The target is the nonstructural protein of Microvirus sp.

Target sequence: MKTNVYSIYDIIMKTYSLPFYAIHDAHAKRICADLVQRGEGTTVYDHPEDHDLYFLGVYDDHTGLISPEHHPEFVQHLSDYIIPREVKDNE

Starting binder sequence: SEEEELKYFVRLLQLIIKTAEAYKNNPSDRAEFRVILKSQLEYLLEYLPDLISEEDIEEVKEKYKNKDSIEAYIEGLKELLEKLEEKLS

Structure prediction before any mutation:
Amino acid sequence: MKTNVYSIYDIIMKTYSLPFYAIHDAHAKRICADLVQRGEGTTVYDHPEDHDLYFLGVYDDHTGLISPEHHPEFVQHLSDYIIPREVKDNE
Amino acid sequence: SEEEELKYFVRLLQLIIKTAEAYKNNPSDRAEFRVILKSQLEYLLEYLPDLISEEDIEEVKEKYKNKDSIEAYIEGLKELLEKLEEKLS
């Protein structure tokens, strides 16, 4: 069976986070939006502008390989999930 | 097919749970991993309505209701896996 694998790249630290499975890009994007909007205690929440979502590939559990073995594919800037909180509180 | 869809989600849940079990005692990135795990579980509950009943969804949610921990989300994932496995049998 084949499963999509994603990671979040920290532009400042130049590191990828622990990879995670998701059904597809839309699911992975929802996870990132949750981190930005509701992920208190994480650097993603504190500095979403420093993080990008990448697609790492498709994991095949019969071979143990992630394909393609090319570069991670850019998906989304996490700054795109920032919601202005102060404006919403007192209108 | 429904059987192929069920097999896909059963295997996906097994992979997510195995990863979470491996990392639940690891101090690195625990906060980030906790949010990811919660979001994975909740999206699956929204994505699977044709495969599981609303009663089954509520039983899964009860496992982590008012709890915000990796351990609670693992319990929710295991409950969901059990319900999908029952439909394959």
């Amino acid at each position: 069976m084949k499963t999509n694998v994603y990671s979040i790249y920290d532009i400042i630290m130049k590191t990828y986070s622990l990879p995670f499975y998701a059904i597809h890009d839309a699911h992975a994007k929802r996870i990132c939006a949750d981190l930005v909007q509701r992920g208190e205690g994480t650097t993603v929440y504190d500095h979403p502008e420093d993080h990008d979502l990448y697609f790492l590939g498709v994991y095949d559990d019969h071979t143990g390989l992630i394909s393609p073995e090319h570069h991670p594919e850019f998906v989304q800037h996490l700054s795109d999930y920032i919601i202005p909180r102060e404006v919403k509180d007192n209108e | 097919s429904e059987e192929e869809e069920l097999k896909y989600f059963v295997r996906l849940l097994q992979l997510i749970i195995k990863t979470a079990e491996a990392y639940k005692n690891n101090p690195s990135d625990r906060a980030e991993f906790r949010v990811i795990l919660k979001s994975q579980l909740e999206y699956l509950l929204e994505y699977l309505p044709d495969l599981i009943s609303e009663e089954d969804i509520e039983e899964v949610k009860e496992k982590y209701k008012n709890k915000d921990s990796i351990e609670a989300y693992i319990e929710g994932l295991k409950e969901l896996l059990e319900k999908l496995e029952e439909k394959l049998s």

Every structure here is computed, and every verdict on binding is a prediction rather than a measurement.

Relative to the starting design, which is the first incumbent, Ile36→Val makes the binder an equivalent predicted binder of the target. This helix 2 position rests on target Phe20, Ile31 and Leu35, and valine reaches all three despite having one carbon fewer. The swap is not kept.

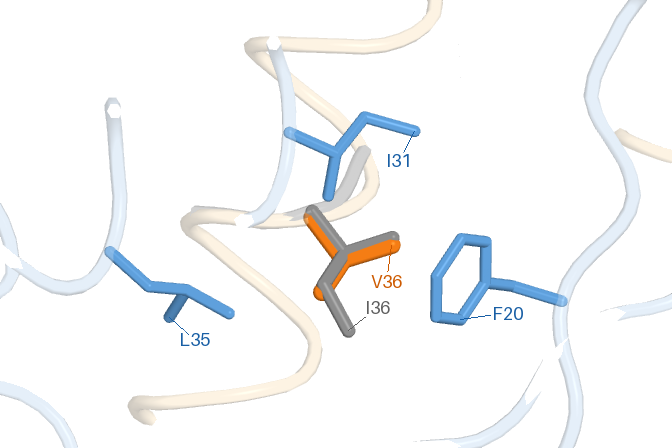
Ile36→Val beside target Phe20, Ile31 and Leu35, with the old side chain in gray, the new one in orange and target residues in blue. Dashes in these pictures mark polar contacts in a single prediction; the text counts only contacts that most of the models share.

The interaction made by the Leu15→Val/Gln40→Arg/Tyr47→Phe variant loses much of its predicted strength against the incumbent. Originally, Leu15 in helix 1 lies against target Tyr21 and Tyr59. In helix 2, Gln40 hydrogen-bonds to the backbone of target Tyr21, and Tyr47 touches target Ile23. The variant has no reliable modelled placement, so its contacts cannot show which swap is responsible.

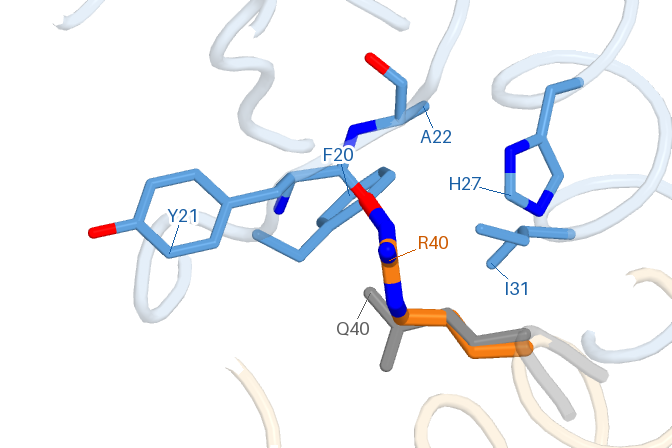
Gln40→Arg with target Tyr21, His27 and Ile31.

Predicted binding after Leu15→Gly/Ser39→Asp/Tyr43→Phe deteriorates. Glycine gives up the leucine's packing and only grazes target Tyr21. In helix 2, Ser39 hydrogen-bonds to target Asp34, whereas aspartate sets one negative charge beside another. Phe43 retains the tyrosine's contacts with target Ile23, His24, His27 and Arg30, which makes the other two swaps the likelier causes.

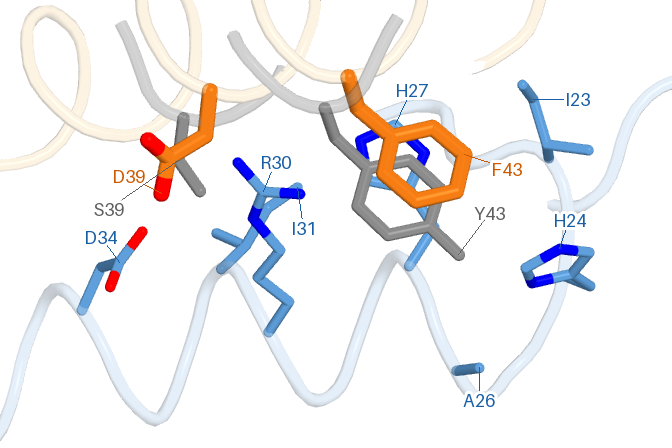
Tyr43→Phe and Ser39→Asp with target Ile23, His27, Arg30 and Asp34.

Following Leu12→Asp/Glu32→Asn/Tyr43→Gly, the target is expected to be bound far worse than by the incumbent. No dependable pose emerges. Removing the Tyr43 ring is plausibly costly, as is a charge at helix 1 position 12, close to target Tyr21 and Ile23. Glu32, in helix 2, had been resting on target Leu35. The three effects cannot be separated.

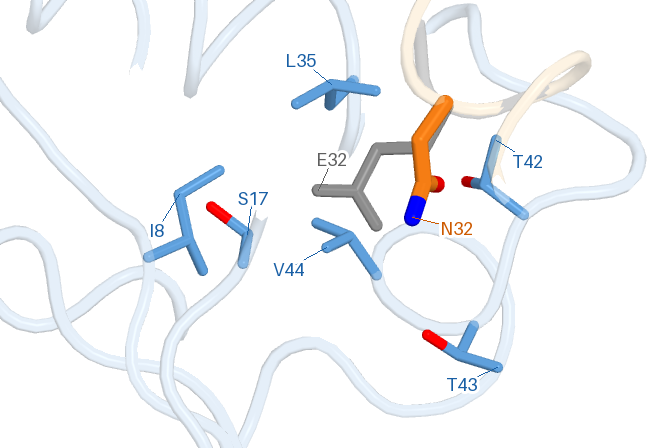
Glu32→Asn with target Ile8, Ser17 and Leu35.

Leu15→Ile/Glu32→Gln/Leu44→Gln yields a predicted binder on a par with the incumbent. Ile15 keeps target Tyr21 and trades Tyr59 for Met1. Gln32 adds a hydrogen bond to target Ser17, while Gln44 in helix 2 loosens the leucine's contact with target Ile23. Gains and losses may cancel, and the incumbent stays.

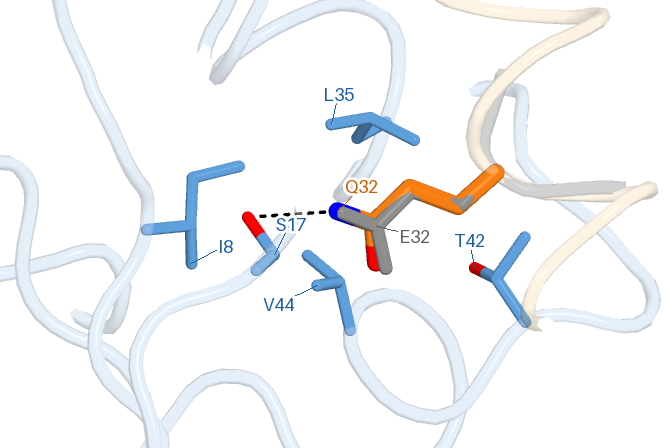
Glu32→Gln with target Ser17 and Leu35.

The Glu46→Ala variant keeps the predicted strength of the incumbent. It removes a salt bridge between helix 2 and target Arg30, and the alanine finds no lasting partner. That charge pair appears to contribute little, although the swap is not adopted.

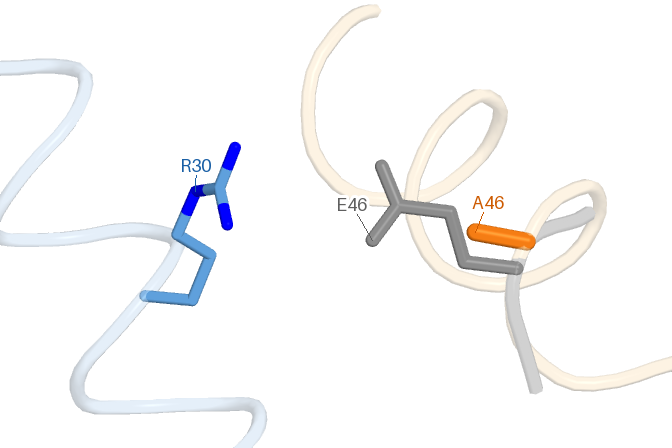
Glu46→Ala with target Arg30.

After Thr19→Gln, predicted binding improves. Threonine at this helix 1 position only brushes target Tyr21, while the longer glutamine reaches the backbone of target Pro19 and hydrogen-bonds to it. Binder Leu15 also picks up target Thr3, and binder Phe33 meets target Leu18. Both contacts also arose with Ile36→Val without benefit, so the hydrogen bond is the likelier explanation. This variant becomes the incumbent.

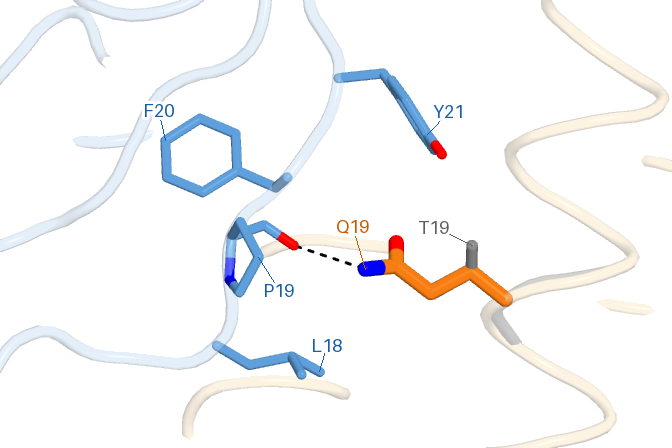
Thr19→Gln with target Leu18, Pro19, Phe20 and Tyr21.

With Leu44→Ile, the target should be bound about as well as by the incumbent, according to the prediction. Leucine sits against target Ile23, and isoleucine only skims Ile23 and His27. Close packing here seems dispensable. Leucine stays.

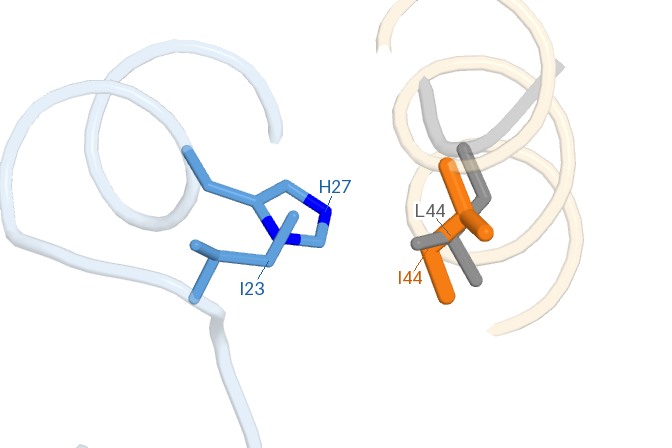
Leu44→Ile with target Ile23 and His27.

Relative to the incumbent, Tyr8→Met makes a poorer predicted binder. The tyrosine in helix 1 lies against target Met1, which the replacement hardly reaches. A broad, rigid ring may support the end of the target chain better than a flexible side chain does.

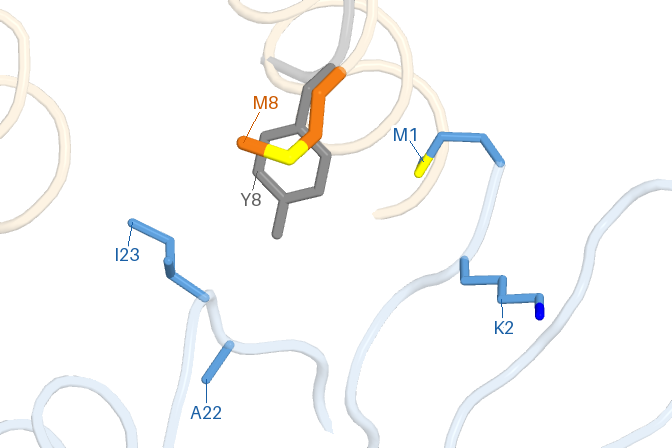
Tyr8→Met with target Met1, Lys2, Ala22 and Ile23.

The interaction made by Gln19→Glu/Tyr43→Phe/Glu46→Lys loses predicted strength against the incumbent. Glutamate lacks the amide hydrogens of glutamine, and the bond to the backbone of target Pro19 disappears. Phe43 loses target His24, and Lys46 puts a positive charge near target Arg30. Since alanine is tolerated at 46, any cost there probably comes from repulsion rather than from the missing salt bridge.

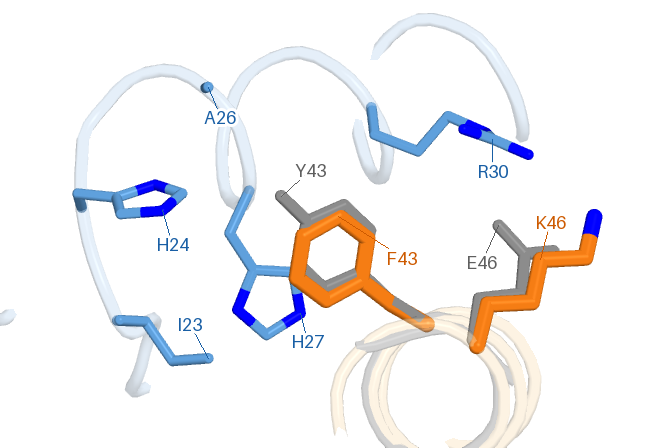
Tyr43→Phe and Glu46→Lys with target His24, His27 and Arg30.

Computed binding after Glu32→Phe remains comparable. The ring adds target Ile8 and Ser17 to the existing Leu35 contact, and binder Ala31 meets target Gly41. However, binder Ile36 loses target Leu35 and binder Gln40 loses target Ile31, which may offset the gain. The incumbent is unchanged.

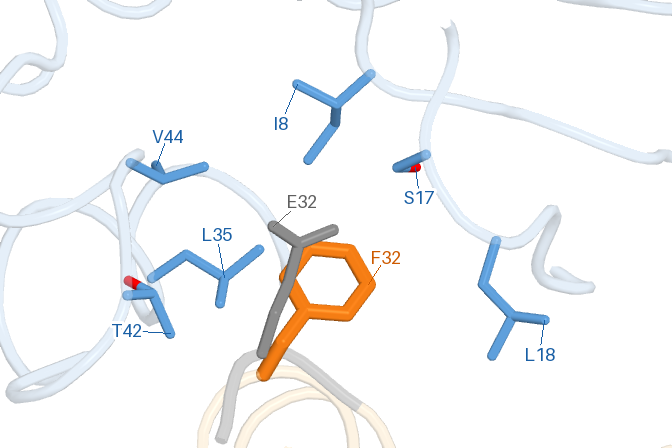
Glu32→Phe with target Ile8, Ser17 and Leu35.

Following Leu12→Met/Glu32→Phe/Phe33→Leu, the target is predicted to be bound better than by the incumbent. Met12 settles onto target Tyr21, Ala22 and Ile23, where leucine made only glancing contact. Leu33, in helix 2, keeps target Leu18, and Phe32 now spans target Ile8, Ser17, Leu18, Phe20 and Leu35. Binder Arg34 also hydrogen-bonds to the backbone of target Glu40. Phe32 alone made no difference, so the gain seems to need one or both companions; perhaps the smaller Leu33 gives the ring room. All three swaps are carried forward.

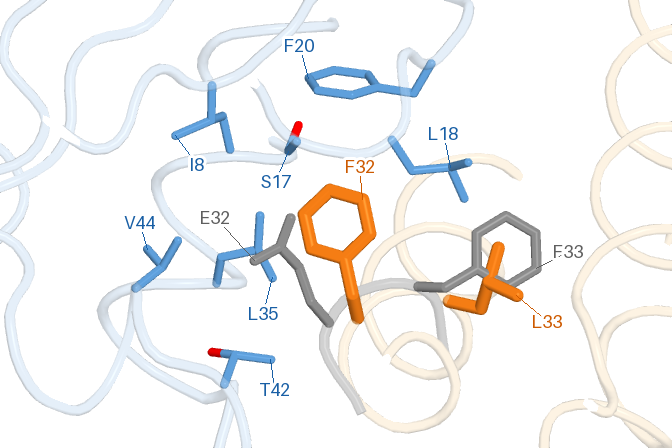
Glu32→Phe and Phe33→Leu with target Ile8, Ser17, Leu18, Phe20 and Leu35.

Ala31→Thr/Phe32→Tyr/Ser39→Asp makes a much poorer predicted binder than the incumbent. Thr31, in helix 2, shifts from target Gly41 to Thr42. Tyr32 hydrogen-bonds to target Ser17 and the Leu18 backbone but leaves Ile8 and Phe20, and binder Arg34 loses its backbone bond. Asp39 again faces target Asp34. Its presence in a second weakened variant points to charge repulsion, though it is never tested alone.

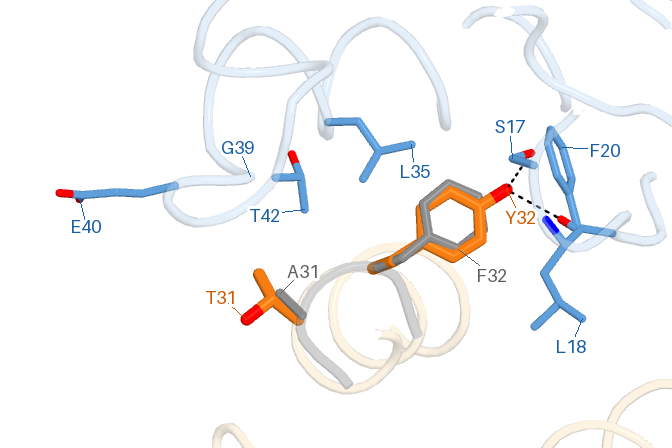
Phe32→Tyr and Ala31→Thr with target Ser17, Leu18, Phe20 and Thr42.

The Leu15→Pro variant loses a great deal of predicted strength against the incumbent. Of the leucine's target partners, Thr3, Tyr21 and Tyr59, proline keeps only Tyr21. Proline also cannot donate a helical backbone hydrogen bond, so it may distort helix 1. That would fit binder Gln19 and Phe32 both slipping off target Leu18.

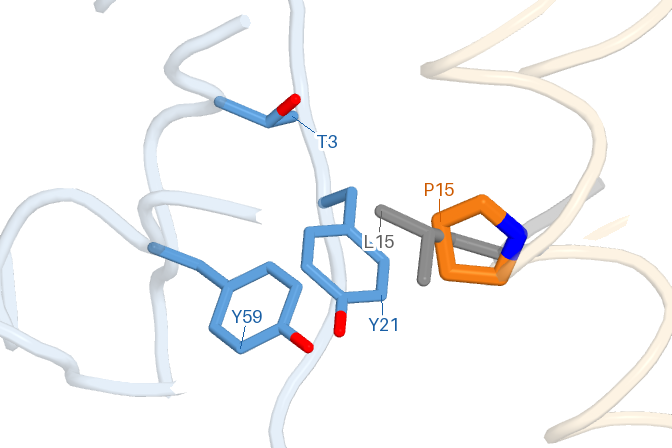
Leu15→Pro with target Thr3, Tyr21 and Tyr59.

Predicted binding after Leu15→Ile/Leu33→Phe/Gln40→Leu deteriorates sharply. Leu40 touches target His27 but cannot hydrogen-bond to the Tyr21 backbone. Ile15 exchanges target Thr3 and Tyr59 for Met1. Phe33 still meets target Leu18, but binder Gln19 and Phe32 no longer do. Ile15 was tolerated in an earlier combination, so suspicion falls more on the lost hydrogen bond and on crowding between the two rings.

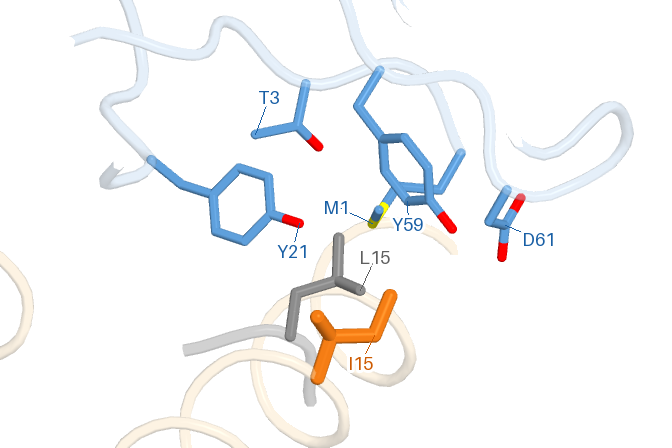
Leu15→Ile with target Met1, Thr3, Tyr21 and Tyr59.

Following Phe32→Asn/Gln40→Glu/Tyr47→Trp, the target is expected to be bound worse than by the incumbent. The small, polar Asn32 abandons most of the surface the ring covered. Glu40 stays against target Ile31 but loses the bond to the Tyr21 backbone. Tyr47 was only just in reach of target His24, and tryptophan makes no persistent contact, so the first two swaps probably matter more.

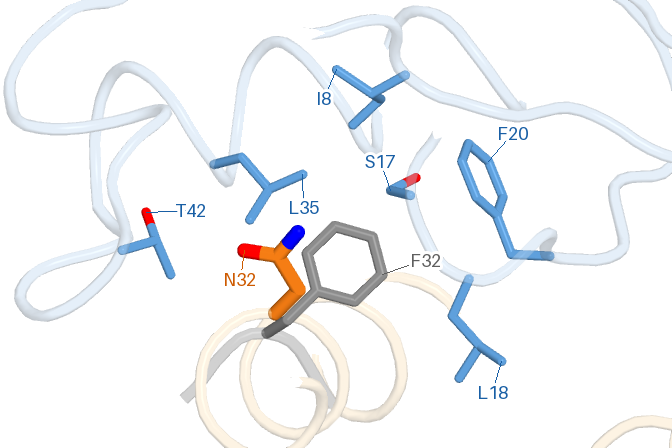
Phe32→Asn with target Ile8, Ser17, Leu18, Phe20 and Leu35.

Relative to the incumbent, Val10→Ala gives an equivalent predicted binder. Neither side chain at this helix 1 position engages the target steadily, which fits the lack of effect. Valine is retained.

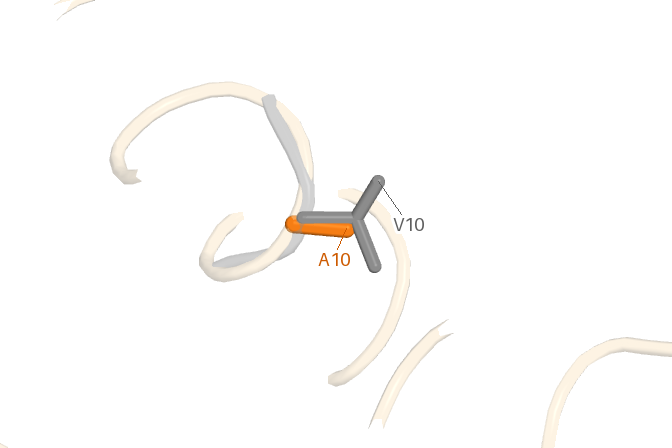
Val10→Ala, with no target residue near enough to draw.

The interaction made by Arg11→Ala/Ile36→Val/Leu44→Ile gains predicted strength over the incumbent. Ala11 in helix 1 keeps target Met1 but gives up the arginine's salt bridge to target Asp61, and binder Lys7 replaces Tyr8 against Met1. Val36 holds the same hydrophobic partners, Ile44 loosens from target Ile23, and binder Gln40 regains target His27. The swaps at 36 and 44 were each neutral in earlier designs, which hints at Ala11 or a joint effect, but the contacts do not explain the gain. All three are kept.

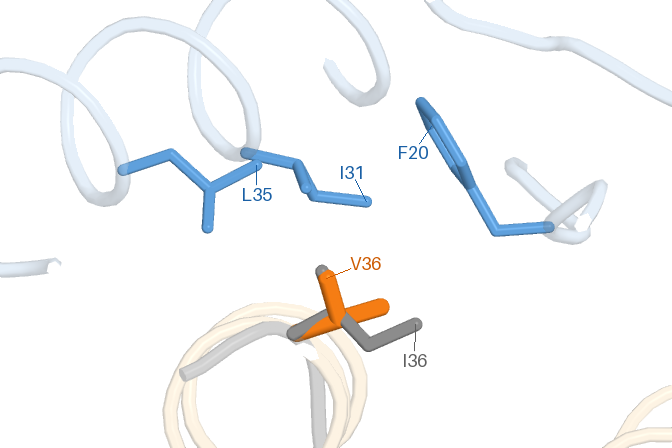
Ile36→Val with target Phe20, Ile31 and Leu35.

This last variant is the best overall, and is predicted to bind far better than the starting design, with a confidently modelled interface. It carries Arg11→Ala/Leu12→Met/Thr19→Gln/Glu32→Phe/Phe33→Leu/Ile36→Val/Leu44→Ile.

Final binder sequence: SEEEELKYFVAMLQLIIKQAEAYKNNPSDRAFLRVVLKSQLEYILEYLPDLISEEDIEEVKEKYKNKDSIEAYIEGLKELLEKLEEKLS

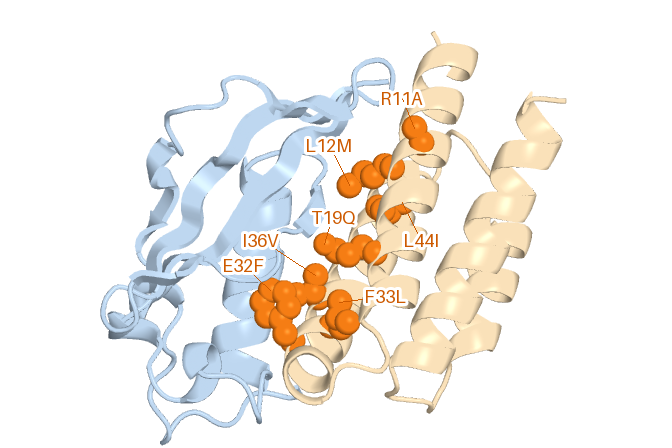
The final complex, with the target in pale blue, the binder in pale orange and the side chains that differ from the start as orange spheres.

The predictions favor a binder that covers the target from Ser17 to Ile23, and the helix bearing Ile31 and Leu35, with hydrophobic side chains. On binder helix 1, that means Met12 and Leu15 around target Tyr21, with tyrosine preferred to methionine at 8. On helix 2, it means Phe32 paired with Leu33 near target Leu18, valine or isoleucine at 36, and Tyr43 across target Ile23, His24, His27 and Arg30.

The favored polar contacts come from neutral side chains: binder Gln19 and Gln40 to the backbone of target Pro19 and Tyr21, and binder Ser39 to target Asp34. Of these, only Gln19 is supported by a single swap. The salt bridges from binder positions 11 and 46 appear expendable, and positions 10 and 44 tolerate modest changes.

The predictions disfavor proline at binder position 15. On the weaker evidence of combined swaps, they also argue against stripping the side chain from 15 or 43, replacing either glutamine, and placing like charges beside target Asp34 or Arg30.